# Mutating an antibody against a Kribbella DUF222 protein

The target is a DUF222 domain-containing protein from Kribbella, or possibly one domain of it. Its site is mostly helical, mixing hydrophobic patches with charged and polar side chains. The binder is an antibody Fv.

Target sequence: MGYDEFRAEYDQVMLACLTAKLSVDGLAEQVDRLAGLLVALPPLDRNRAAADVDNLQDILRNARHAPYVDSPAFTEASRVFGLANADWGTAMERANRARQGVRDIHAIAARVPDPEEREAVLQLTEPLDLLIVALEPGR

Starting Fv: VH: QVQLKQSGPGLVQPSQSLSITCTVSGFKFFLLDYHWVRQSPGKGLEWLGVILSDGSTKYNTPFTSRLSINKDNSKSQVFFKMNSLQSNDTAIYYCARESKRGFRPLEYWGQGTLVTVSA VL: DILLTQSPVILSVSPGERVSFSCRASQSVSFNLHWYQQRTNGSPRLLIKYAIKSVDGIPSRFSGSGSGTDFTLSINSVESEDIADYYCQQSDSWPLTFGAGTKLELK

A model of the two together, with the target as the first chain:
């Protein structure tokens, strides 16, 4: 298979994406199919084709998380995050708020049955974990 | 409502370093990628680099030896540092954020920081 | 690096006219082509994403078409507030690149 044939497949998937003719699962299947074609390309074409797949993977990642960024659970967790990340008080007070925020976000996520929504909610803890480390005594 | 507010110097001596801080409002700072673009009369709009949500970076090839992009999730700030400025680095420097996670169109732009490198 | 060539350099039109901006890529970028408006002393403003997709808050008189190497931004009835520079940008390949721009002015 040549790159022009691969690129025609990529263009078709991209257009279907942009015109809302693919479900999220349908896009995931097409991304997997295109990724599987990479080994069939000449080595010189693989880097460009891998970049094409990466672009679609970025779109897929957004599509998987987009339904949840406005969900009640994500909205609640985002509010908890904002309070936990507040930049007032002593380092100890800030660290304690961040720790409580992490616990509260985990509690919110625990009530979310959908694994993908739960993962989107839990990602809000990562900046708080980094903040806690930055606020540790001796930092 | 997303806002990107930039700081940093306006006048820089040759061979000095440029530092610009982009402060980002909104709840989703750590989920998104942040780009730096400059604009000059001679070269127009020029993409300089990006810091991805996971903290990794990509730099435009001419700048790899002198550009550093970092972020501080605790402060919702992105830092741009470029060393060894010369007069042809005179430009407006922008930070910009993608529309949505993983998309590459740049929907939100800072106000720009005019940087003049004296001759 | 993918070169984006915009034409013409300057468009002079009367209010109410239809205007079209051209962007040509040195190699196929598929639909990974975006359009920006920049008014004097302003930051770039995203108008059209992925060649053909409208952007929330952008007037419906703006539209985009094309794929591959040839792209068009159109304004179906120019208004005085549309006086600006217009840029295309590709996101198909790193590094991201911009066209040199087309200036829209009123007669």
């Amino acid at each position: 298979m040549g790159y022009d044939e691969f690129r025609a497949e990529y263009d078709q998937v991209m257009l279907a994406c942009l015109t809302a003719k693919l479900s999220v699962d349908g896009l995931a299947e097409q991304v997997d199919r295109l990724a599987g074609l990479l080994v069939a390309l000449p080595p010189l074409d693989r880097n460009r084709a891998a970049a094409d797949v990466d672009n679609l993977q970025d779109i897929l990642r957004n599509a998987r998380h987009a339904p949840y960024v406005d969900s009640p659970a994500f909205t609640e967790a985002s509010r908890v995050f904002g309070l936990a990340n507040a930049d007032w008080g002593t380092a100890m007070e800030r660290a304690n708020r961040a720790r409580q925020g992490v616990r509260d976000i985990h509690a919110i996520a625990a009530r979310v049955p959908d694994p993908e929504e739960r993962e989107a909610v839990l990602q809000l803890t990562e900046p708080l974990d980094l903040l806690i480390v930055a606020l540790e005594p001796g930092r | 409502q997303v806002q990107l507010k930039q700081s940093g110097p306006g006048l820089v001596q040759p061979s000095q370093s440029l530092s610009i801080t982009c402060t980002v409002s909104g709840f989703k700072f750590f989920l998104l990628d942040y780009h730096w673009v400059r604009q000059s009369p001679g070269k127009g709009l020029e993409w300089l680099g990006v810091i991805l949500s996971d903290g990794s970076t990509k730099y435009n090839t001419p700048f790899t030896s002198r550009l550093s992009i970092n972020k501080d999730n605790s402060k919702s700030q992105v830092f741009f540092k470029m060393n060894s400025l010369q007069s042809n680095d005179t430009a407006i420097y922008y930070c910009a954020r993608e529309s949505k996670r993983g998309f590459r169109p740049l929907e939100y732009w800072g106000q720009g920081t005019l940087v003049t490198v004296s001759a | 690096d993918i070169l984006l060539t915009q034409s013409p350099v300057i468009l002079s039109v009367s209010p109410g006219e239809r205007v079209s901006f051209s962007c040509r890529a040195s190699q196929s970028v598929s639909f990974n082509l975006h359009w920006y408006q920049q008014r004097t002393n302003g930051s770039p403003r995203l108008l059209i994403k992925y060649a053909i997709k409208s952007v929330d808050g952008i007037p419906s008189r703006f539209s985009g078409s094309g794929s591959g190497t040839d792209f068009t931004l159109s304004i179906n009835s120019v208004e005085s507030e549309d006086i600006a520079d217009y840029y295309c940008q590709q996101s198909d390949s790193w590094p991201l690149t911009f066209g040199a721009g087309t200036k829209l002015e009123l007669k």

All structures and outcomes here are computed predictions, with no laboratory measurement behind them. Residues are numbered sequentially along each chain, without an antibody numbering scheme. Each variant is made from, and compared with, the best design so far, called the parent.

## Heavy-chain Gly102 to Trp and Arg104 to Thr; light-chain Ser28 to Trp

Heavy-chain Gly102 grazes target Asp58 and Arg61, and Arg104 forms a salt bridge with that aspartate. Light-chain Ser28 makes a backbone hydrogen bond with target Arg7.

The modelled interface deteriorates, and the parent stays. No reliable pose emerges. Threonine cannot keep the salt bridge, and either tryptophan may crowd the site.

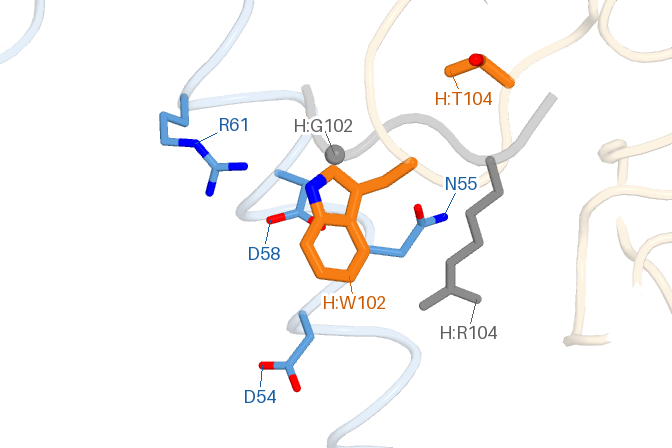
Heavy-chain Gly102 to Trp and Arg104 to Thr near target Asp58 and Arg61, with old side chains gray, new ones orange and target residues blue. Throughout, dashed lines are the polar contacts of just the one model drawn; the text counts only contacts that most of the models share.

## Heavy-chain Lys28 to His

Lys28, in CDR-H1, rests against target Val69.

The modelled interface improves, and this variant becomes the parent. His28 packs against target Phe74 instead, where a ring is plausibly a better partner than a flexible, charged chain.

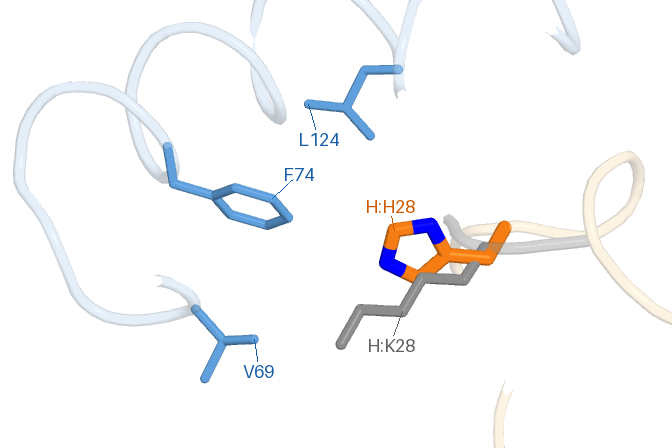
Heavy-chain Lys28 to His, with target Val69 and Phe74.

## Heavy-chain Phe27 to Tyr and Gly102 to Arg; light-chain Phe31 to Thr

Heavy-chain Phe27 lies against target Ser78, while Gly102 skims target Asp58 and Arg61. Light-chain Phe31 covers target Met14, Leu15 and Leu18.

The modelled interface deteriorates sharply, so the parent is kept. The binder has no dependable placement. Threonine probably covers that hydrophobic patch poorly, though either heavy-chain mutation could contribute.

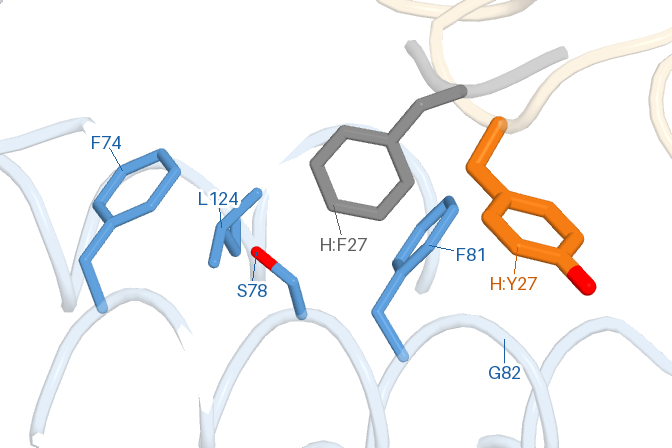
Heavy-chain Phe27 to Tyr, laid onto the parent's pose near target Phe74 and Ser78.

## Heavy-chain Asp54 to Asn, Arg101 to Ser and Arg104 to Lys

Heavy-chain Asp54 has no steady contact, and Arg104 now only brushes target Asn55 and Asp58. Arg101 hydrogen-bonds to target Gln123 but lies against the like-charged target Arg61.

Together these mutations improve the modelled interface, and all three carry forward. Ser101 packs against target Asn62, Lys104 forms a salt bridge with target Asp58, and Asn54 grazes target Leu130. Heavy-chain His28 also gains a hydrogen bond to the target's Val69 backbone. Better charge matching is a likely reason, though no mutation can be credited alone.

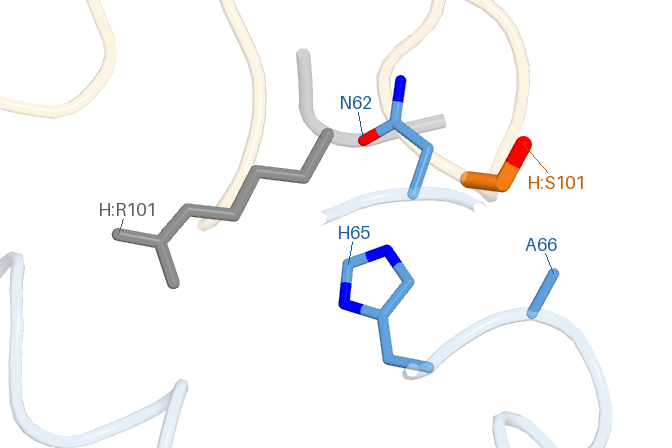
Heavy-chain Arg101 to Ser near target Asn62 and His65, with the parent laid onto the new pose.

## Heavy-chain Phe30 to Arg, Asn54 to Gln and Ser101 to Ala

Heavy-chain Phe30 sits on target Ser78, Phe81 and Gly82. Asn54 lightly meets target Leu130, and Ser101 contacts target Asn62.

Here the modelled interface deteriorates greatly, leaving the parent in place. No convincing pose is found. One suspect is the charge that Arg30 brings to a largely nonpolar patch.

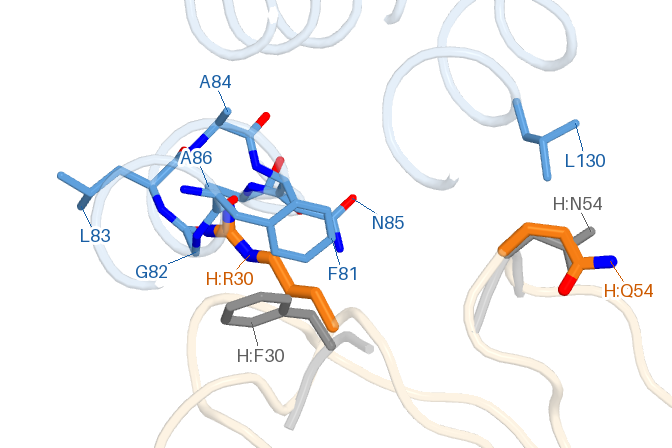
Heavy-chain Phe30 to Arg and Asn54 to Gln, laid onto the parent's pose near target Phe81, Gly82 and Leu130.

## Heavy-chain Glu98 to Gly

Glu98, at the base of CDR-H3, has no steady target contact.

The modelled interface deteriorates severely and loses any reliable pose, so the parent stands. Target contacts do not explain this. Glu98 may help shape the loop in this particular parent.

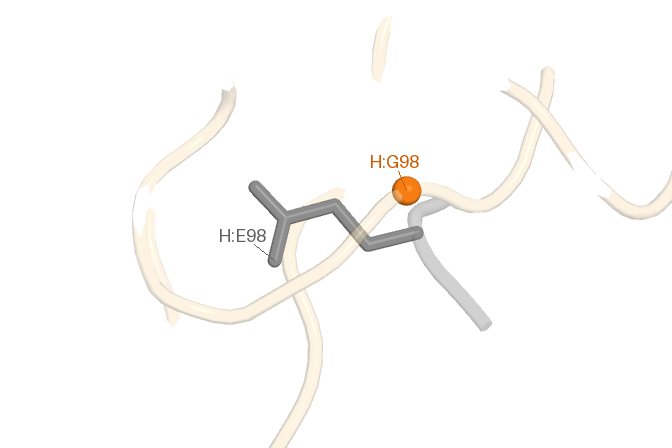
Heavy-chain Glu98 to Gly, with no target residue close enough to draw.

## Heavy-chain Lys100 to Tyr and Ser101 to Arg; light-chain Asn32 to Asp

Heavy-chain Lys100 just reaches target Val69, and Ser101 rests on target Asn62. Light-chain Asn32 hydrogen-bonds to target Tyr10.

A large deterioration of the modelled interface follows, and the parent is retained. The pose shifts, and Tyr100 only grazes target Asn62. Arg101 forms a salt bridge with target Asp58, as Asp32 does with target Arg7, but Arg101 again approaches target Arg61. Heavy-chain His28 and Phe30 and light-chain Ser30 all lose contacts. The new salt bridges apparently cannot offset the repulsion and the disturbed fit.

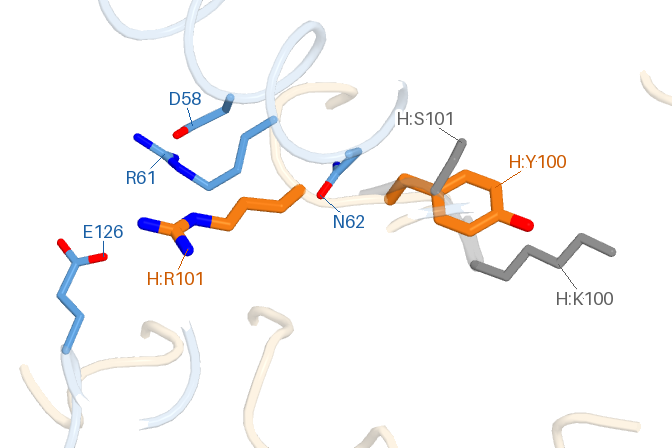
Heavy-chain Ser101 to Arg and Lys100 to Tyr near target Asp58, Arg61 and Asn62, with the parent laid onto the new pose.

## Heavy-chain His28 to Ser, Leu32 to Gly and Glu98 to Gly

Heavy-chain His28 packs against target Val69 and Phe74 and hydrogen-bonds to the Val69 backbone. Neither Leu32 nor Glu98 steadily touches the target.

The modelled interface improves, making this the new parent. None of the new residues holds a steady contact. Instead, heavy-chain Ser99 and Ser101 gain hydrogen bonds to target Asn62, and Lys100 gains a salt bridge with target Asp70. The smaller side chains may let CDR-H3 settle differently. Gly98 was damaging alone, so its effect evidently depends on the accompanying mutations.

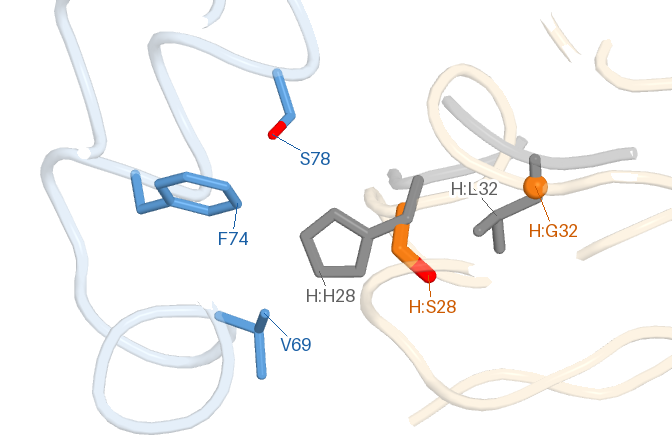
Heavy-chain His28 to Ser and Leu32 to Gly, with target Val69, Phe74 and Ser78.

## Heavy-chain Phe103 to Gln

Phe103, in CDR-H3, packs against target Asp58 and Asn62.

The modelled interface is essentially unchanged, and the parent keeps its place. Gln103 retains both contacts and hydrogen-bonds to target Asn62, while heavy-chain Ser99 loses its bond to that residue. Heavy-chain Lys104 and light-chain Tyr50 gain hydrogen bonds to target Asp58. This polar surface seems to accept an amide about as readily as a phenyl ring.

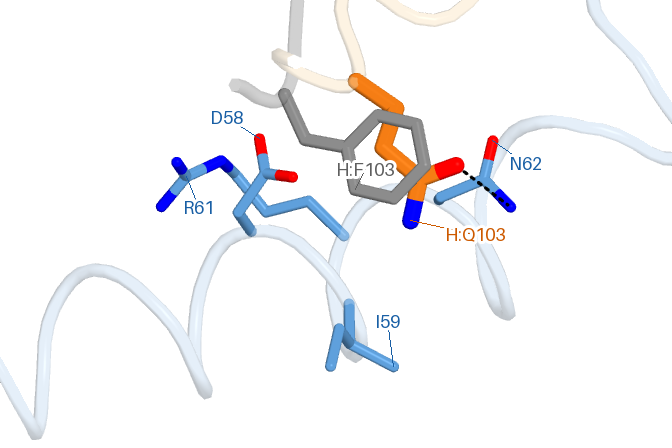
Heavy-chain Phe103 to Gln, with target Asp58 and Asn62.

## Heavy-chain Lys100 to Pro; light-chain Asp92 to Glu and Ser93 to Thr

Heavy-chain Lys100 lies on target Val69 and pairs with target Asp70. Light-chain Asp92 forms a salt bridge with target Arg7, close to the like-charged target Asp52. Ser93 has no steady partner.

The modelled interface deteriorates markedly, and the mutations are dropped. The pose becomes uncertain. Proline removes a salt bridge and constrains the backbone, which may matter more than the conservative light-chain mutations.

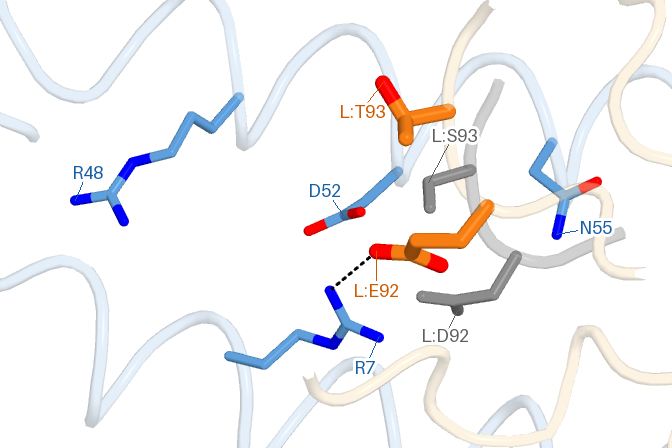
Light-chain Asp92 to Glu and Ser93 to Thr, with target Arg7 and Asp52.

## Heavy-chain Phe30 to Trp; light-chain Val29 to Ile and Asn32 to Leu

Heavy-chain Phe30 contacts target Ser78, Arg79 and Gly82. Light-chain Val29 brushes target Arg7, and Asn32 hydrogen-bonds to target Tyr10.

With these mutations the modelled interface deteriorates steeply, and the parent remains. No trustworthy pose results. Leucine cannot make the hydrogen bond, and tryptophan may be too large for its place on the helix.

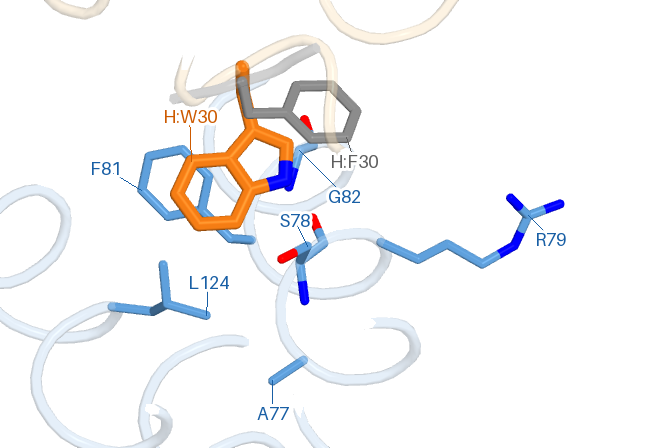
Heavy-chain Phe30 to Trp, laid onto the parent's pose near target Ser78, Arg79 and Gly82.

## Light-chain Tyr50 to Leu, Ser91 to Arg and Ser93 to Tyr

Light-chain Tyr50 spans target Met14, Leu18 and Ile59. Ser91 grazes target Asn55, and Ser93 has no steady contact.

The parent is kept, as the modelled interface deteriorates greatly. The binder cannot be placed with confidence. Leucine may cover less of the hydrophobic patch, while the larger residues in CDR-L3 may crowd the site.

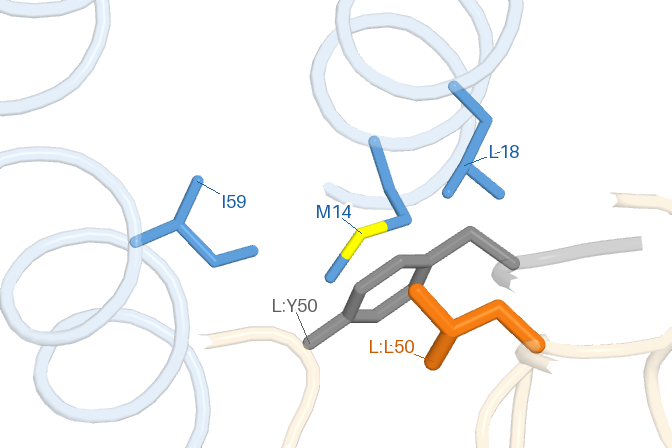
Light-chain Tyr50 to Leu, with target Met14, Leu18 and Ile59.

## Heavy-chain Lys100 to Thr and Gly102 to Tyr; light-chain Phe31 to Val

Heavy-chain Lys100 engages target Val69 and Asp70, while Gly102 has no steady contact. Light-chain Phe31 covers target Met14, Leu15 and Leu18.

The modelled interface deteriorates badly, and the parent is unchanged. No credible pose appears. Lost charge pairing, reduced hydrophobic cover and new bulk in CDR-H3 could each contribute.

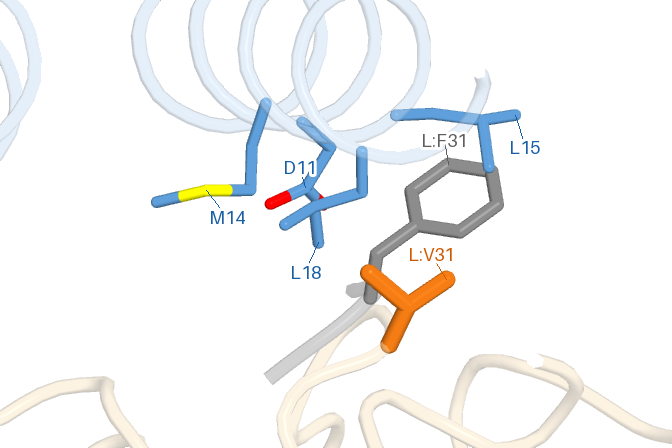
Light-chain Phe31 to Val, with target Met14, Leu15 and Leu18.

## Heavy-chain Phe103 to Tyr; light-chain Asn32 to Trp and Asp92 to Tyr

Heavy-chain Phe103 rests on target Asp58 and Asn62. Light-chain Asn32 bonds to target Tyr10, and Asp92 pairs with target Arg7 near target Asp52.

This combination makes the modelled interface deteriorate sharply and is set aside. The binder adopts a different pose, with Tyr103 on target Met14, Leu18 and Ile59. Trp32 packs against target Tyr10, Asp11 and Met14 and hydrogen-bonds to Asp11. Tyr92 keeps packing and a backbone hydrogen bond with target Arg7, but no salt bridge. The added aromatic bulk seems to force a less favorable arrangement.

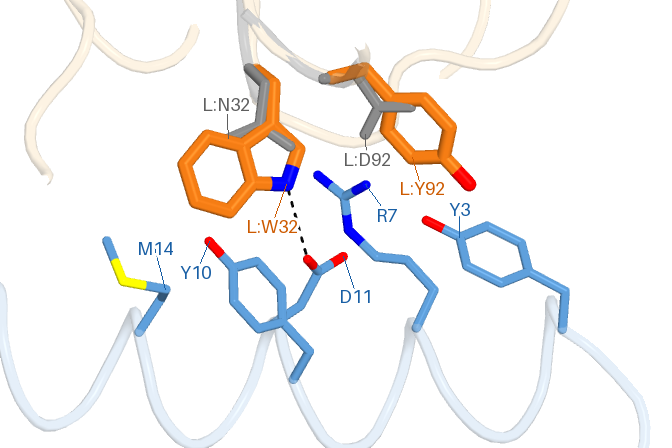
Light-chain Asn32 to Trp and Asp92 to Tyr near target Arg7, Tyr10 and Asp11, with the parent laid onto the new pose.

## Heavy-chain Ser99 to Arg and Phe103 to Trp; light-chain Ser93 to Thr

Heavy-chain Ser99 hydrogen-bonds to target Asn62, and Phe103 contacts target Asp58 and Asn62. Light-chain Ser93 holds no steady contact.

The modelled interface deteriorates severely, so the parent stays. The pose is unresolved, perhaps because two larger side chains overfill the space around target Asn62.

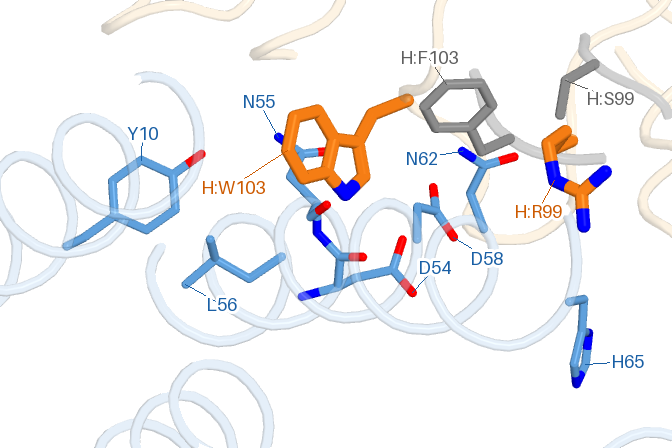
Heavy-chain Phe103 to Trp and Ser99 to Arg, laid onto the parent's pose near target Asp58 and Asn62.

## Light-chain Ser28 to Tyr, Lys53 to Val and Ser93 to Glu

Light-chain Ser28 skims target Arg7, and Ser93 lacks a steady partner. Lys53 packs against target Leu18 and hydrogen-bonds to its backbone.

A large deterioration of the modelled interface leaves the parent in place. No dependable pose forms. Valine lacks lysine's reach and hydrogen-bonding group, though its role is not isolated.

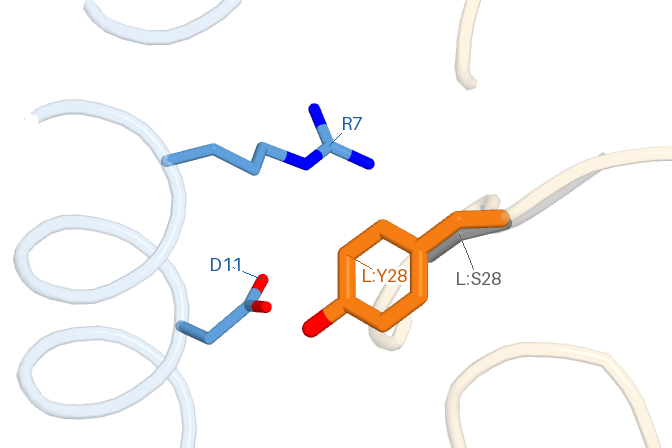
Light-chain Ser28 to Tyr, laid onto the parent's pose near target Arg7 and Asp11.

## The resulting design

The best design carries heavy-chain Lys28 to Ser, Leu32 to Gly, Asp54 to Asn, Glu98 to Gly, Arg101 to Ser and Arg104 to Lys, with the light chain unchanged. Its modelled interface improves greatly on the start, although the prediction is only moderately confident.

Final Fv: VH: QVQLKQSGPGLVQPSQSLSITCTVSGFSFFLGDYHWVRQSPGKGLEWLGVILSNGSTKYNTPFTSRLSINKDNSKSQVFFKMNSLQSNDTAIYYCARGSKSGFKPLEYWGQGTLVTVSA VL: DILLTQSPVILSVSPGERVSFSCRASQSVSFNLHWYQQRTNGSPRLLIKYAIKSVDGIPSRFSGSGSGTDFTLSINSVESEDIADYYCQQSDSWPLTFGAGTKLELK

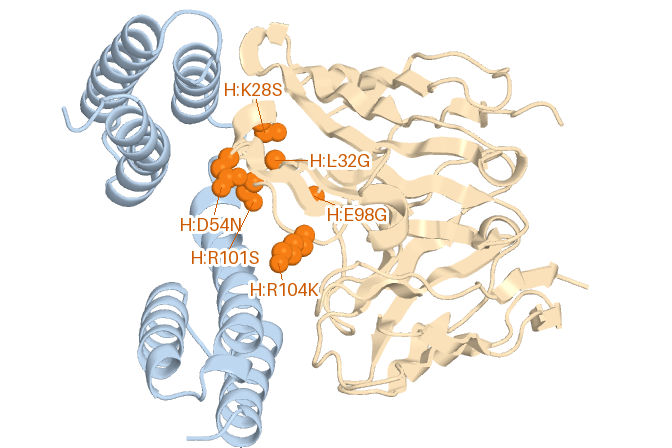
The final complex, with the target pale blue, the binder pale orange and side chains that differ from the start as orange spheres.

## What this target wants from a binder

The predictions favor aromatic cover on two patches. Light-chain Phe31 and Tyr50 share the one formed by target Met14, Leu15, Leu18 and Ile59, with light-chain Lys53 at its edge. Heavy-chain Phe27, Phe30 and Leu31 lie along the target helix from Phe74 to Gly82.

They also favor matched charges: heavy-chain Lys100 with target Asp70, heavy-chain Lys104 with target Asp58, and light-chain Asp92 with target Arg7. Small polar side chains supply hydrogen bonds, from heavy-chain Ser99 and Ser101 to target Asn62, and from light-chain Ser30 and Asn32 to target Asp11 and Tyr10. Heavy-chain position 103 accepts Phe or Gln.

The predictions disfavor arginine at heavy-chain 101 beside target Arg61, bulk at heavy-chain 102, smaller side chains on the hydrophobic patch under the light chain, and heavy-chain Gly98 without its accompanying mutations. Most of these lessons come from combined mutations, so they are firmer for the pattern than for any single position.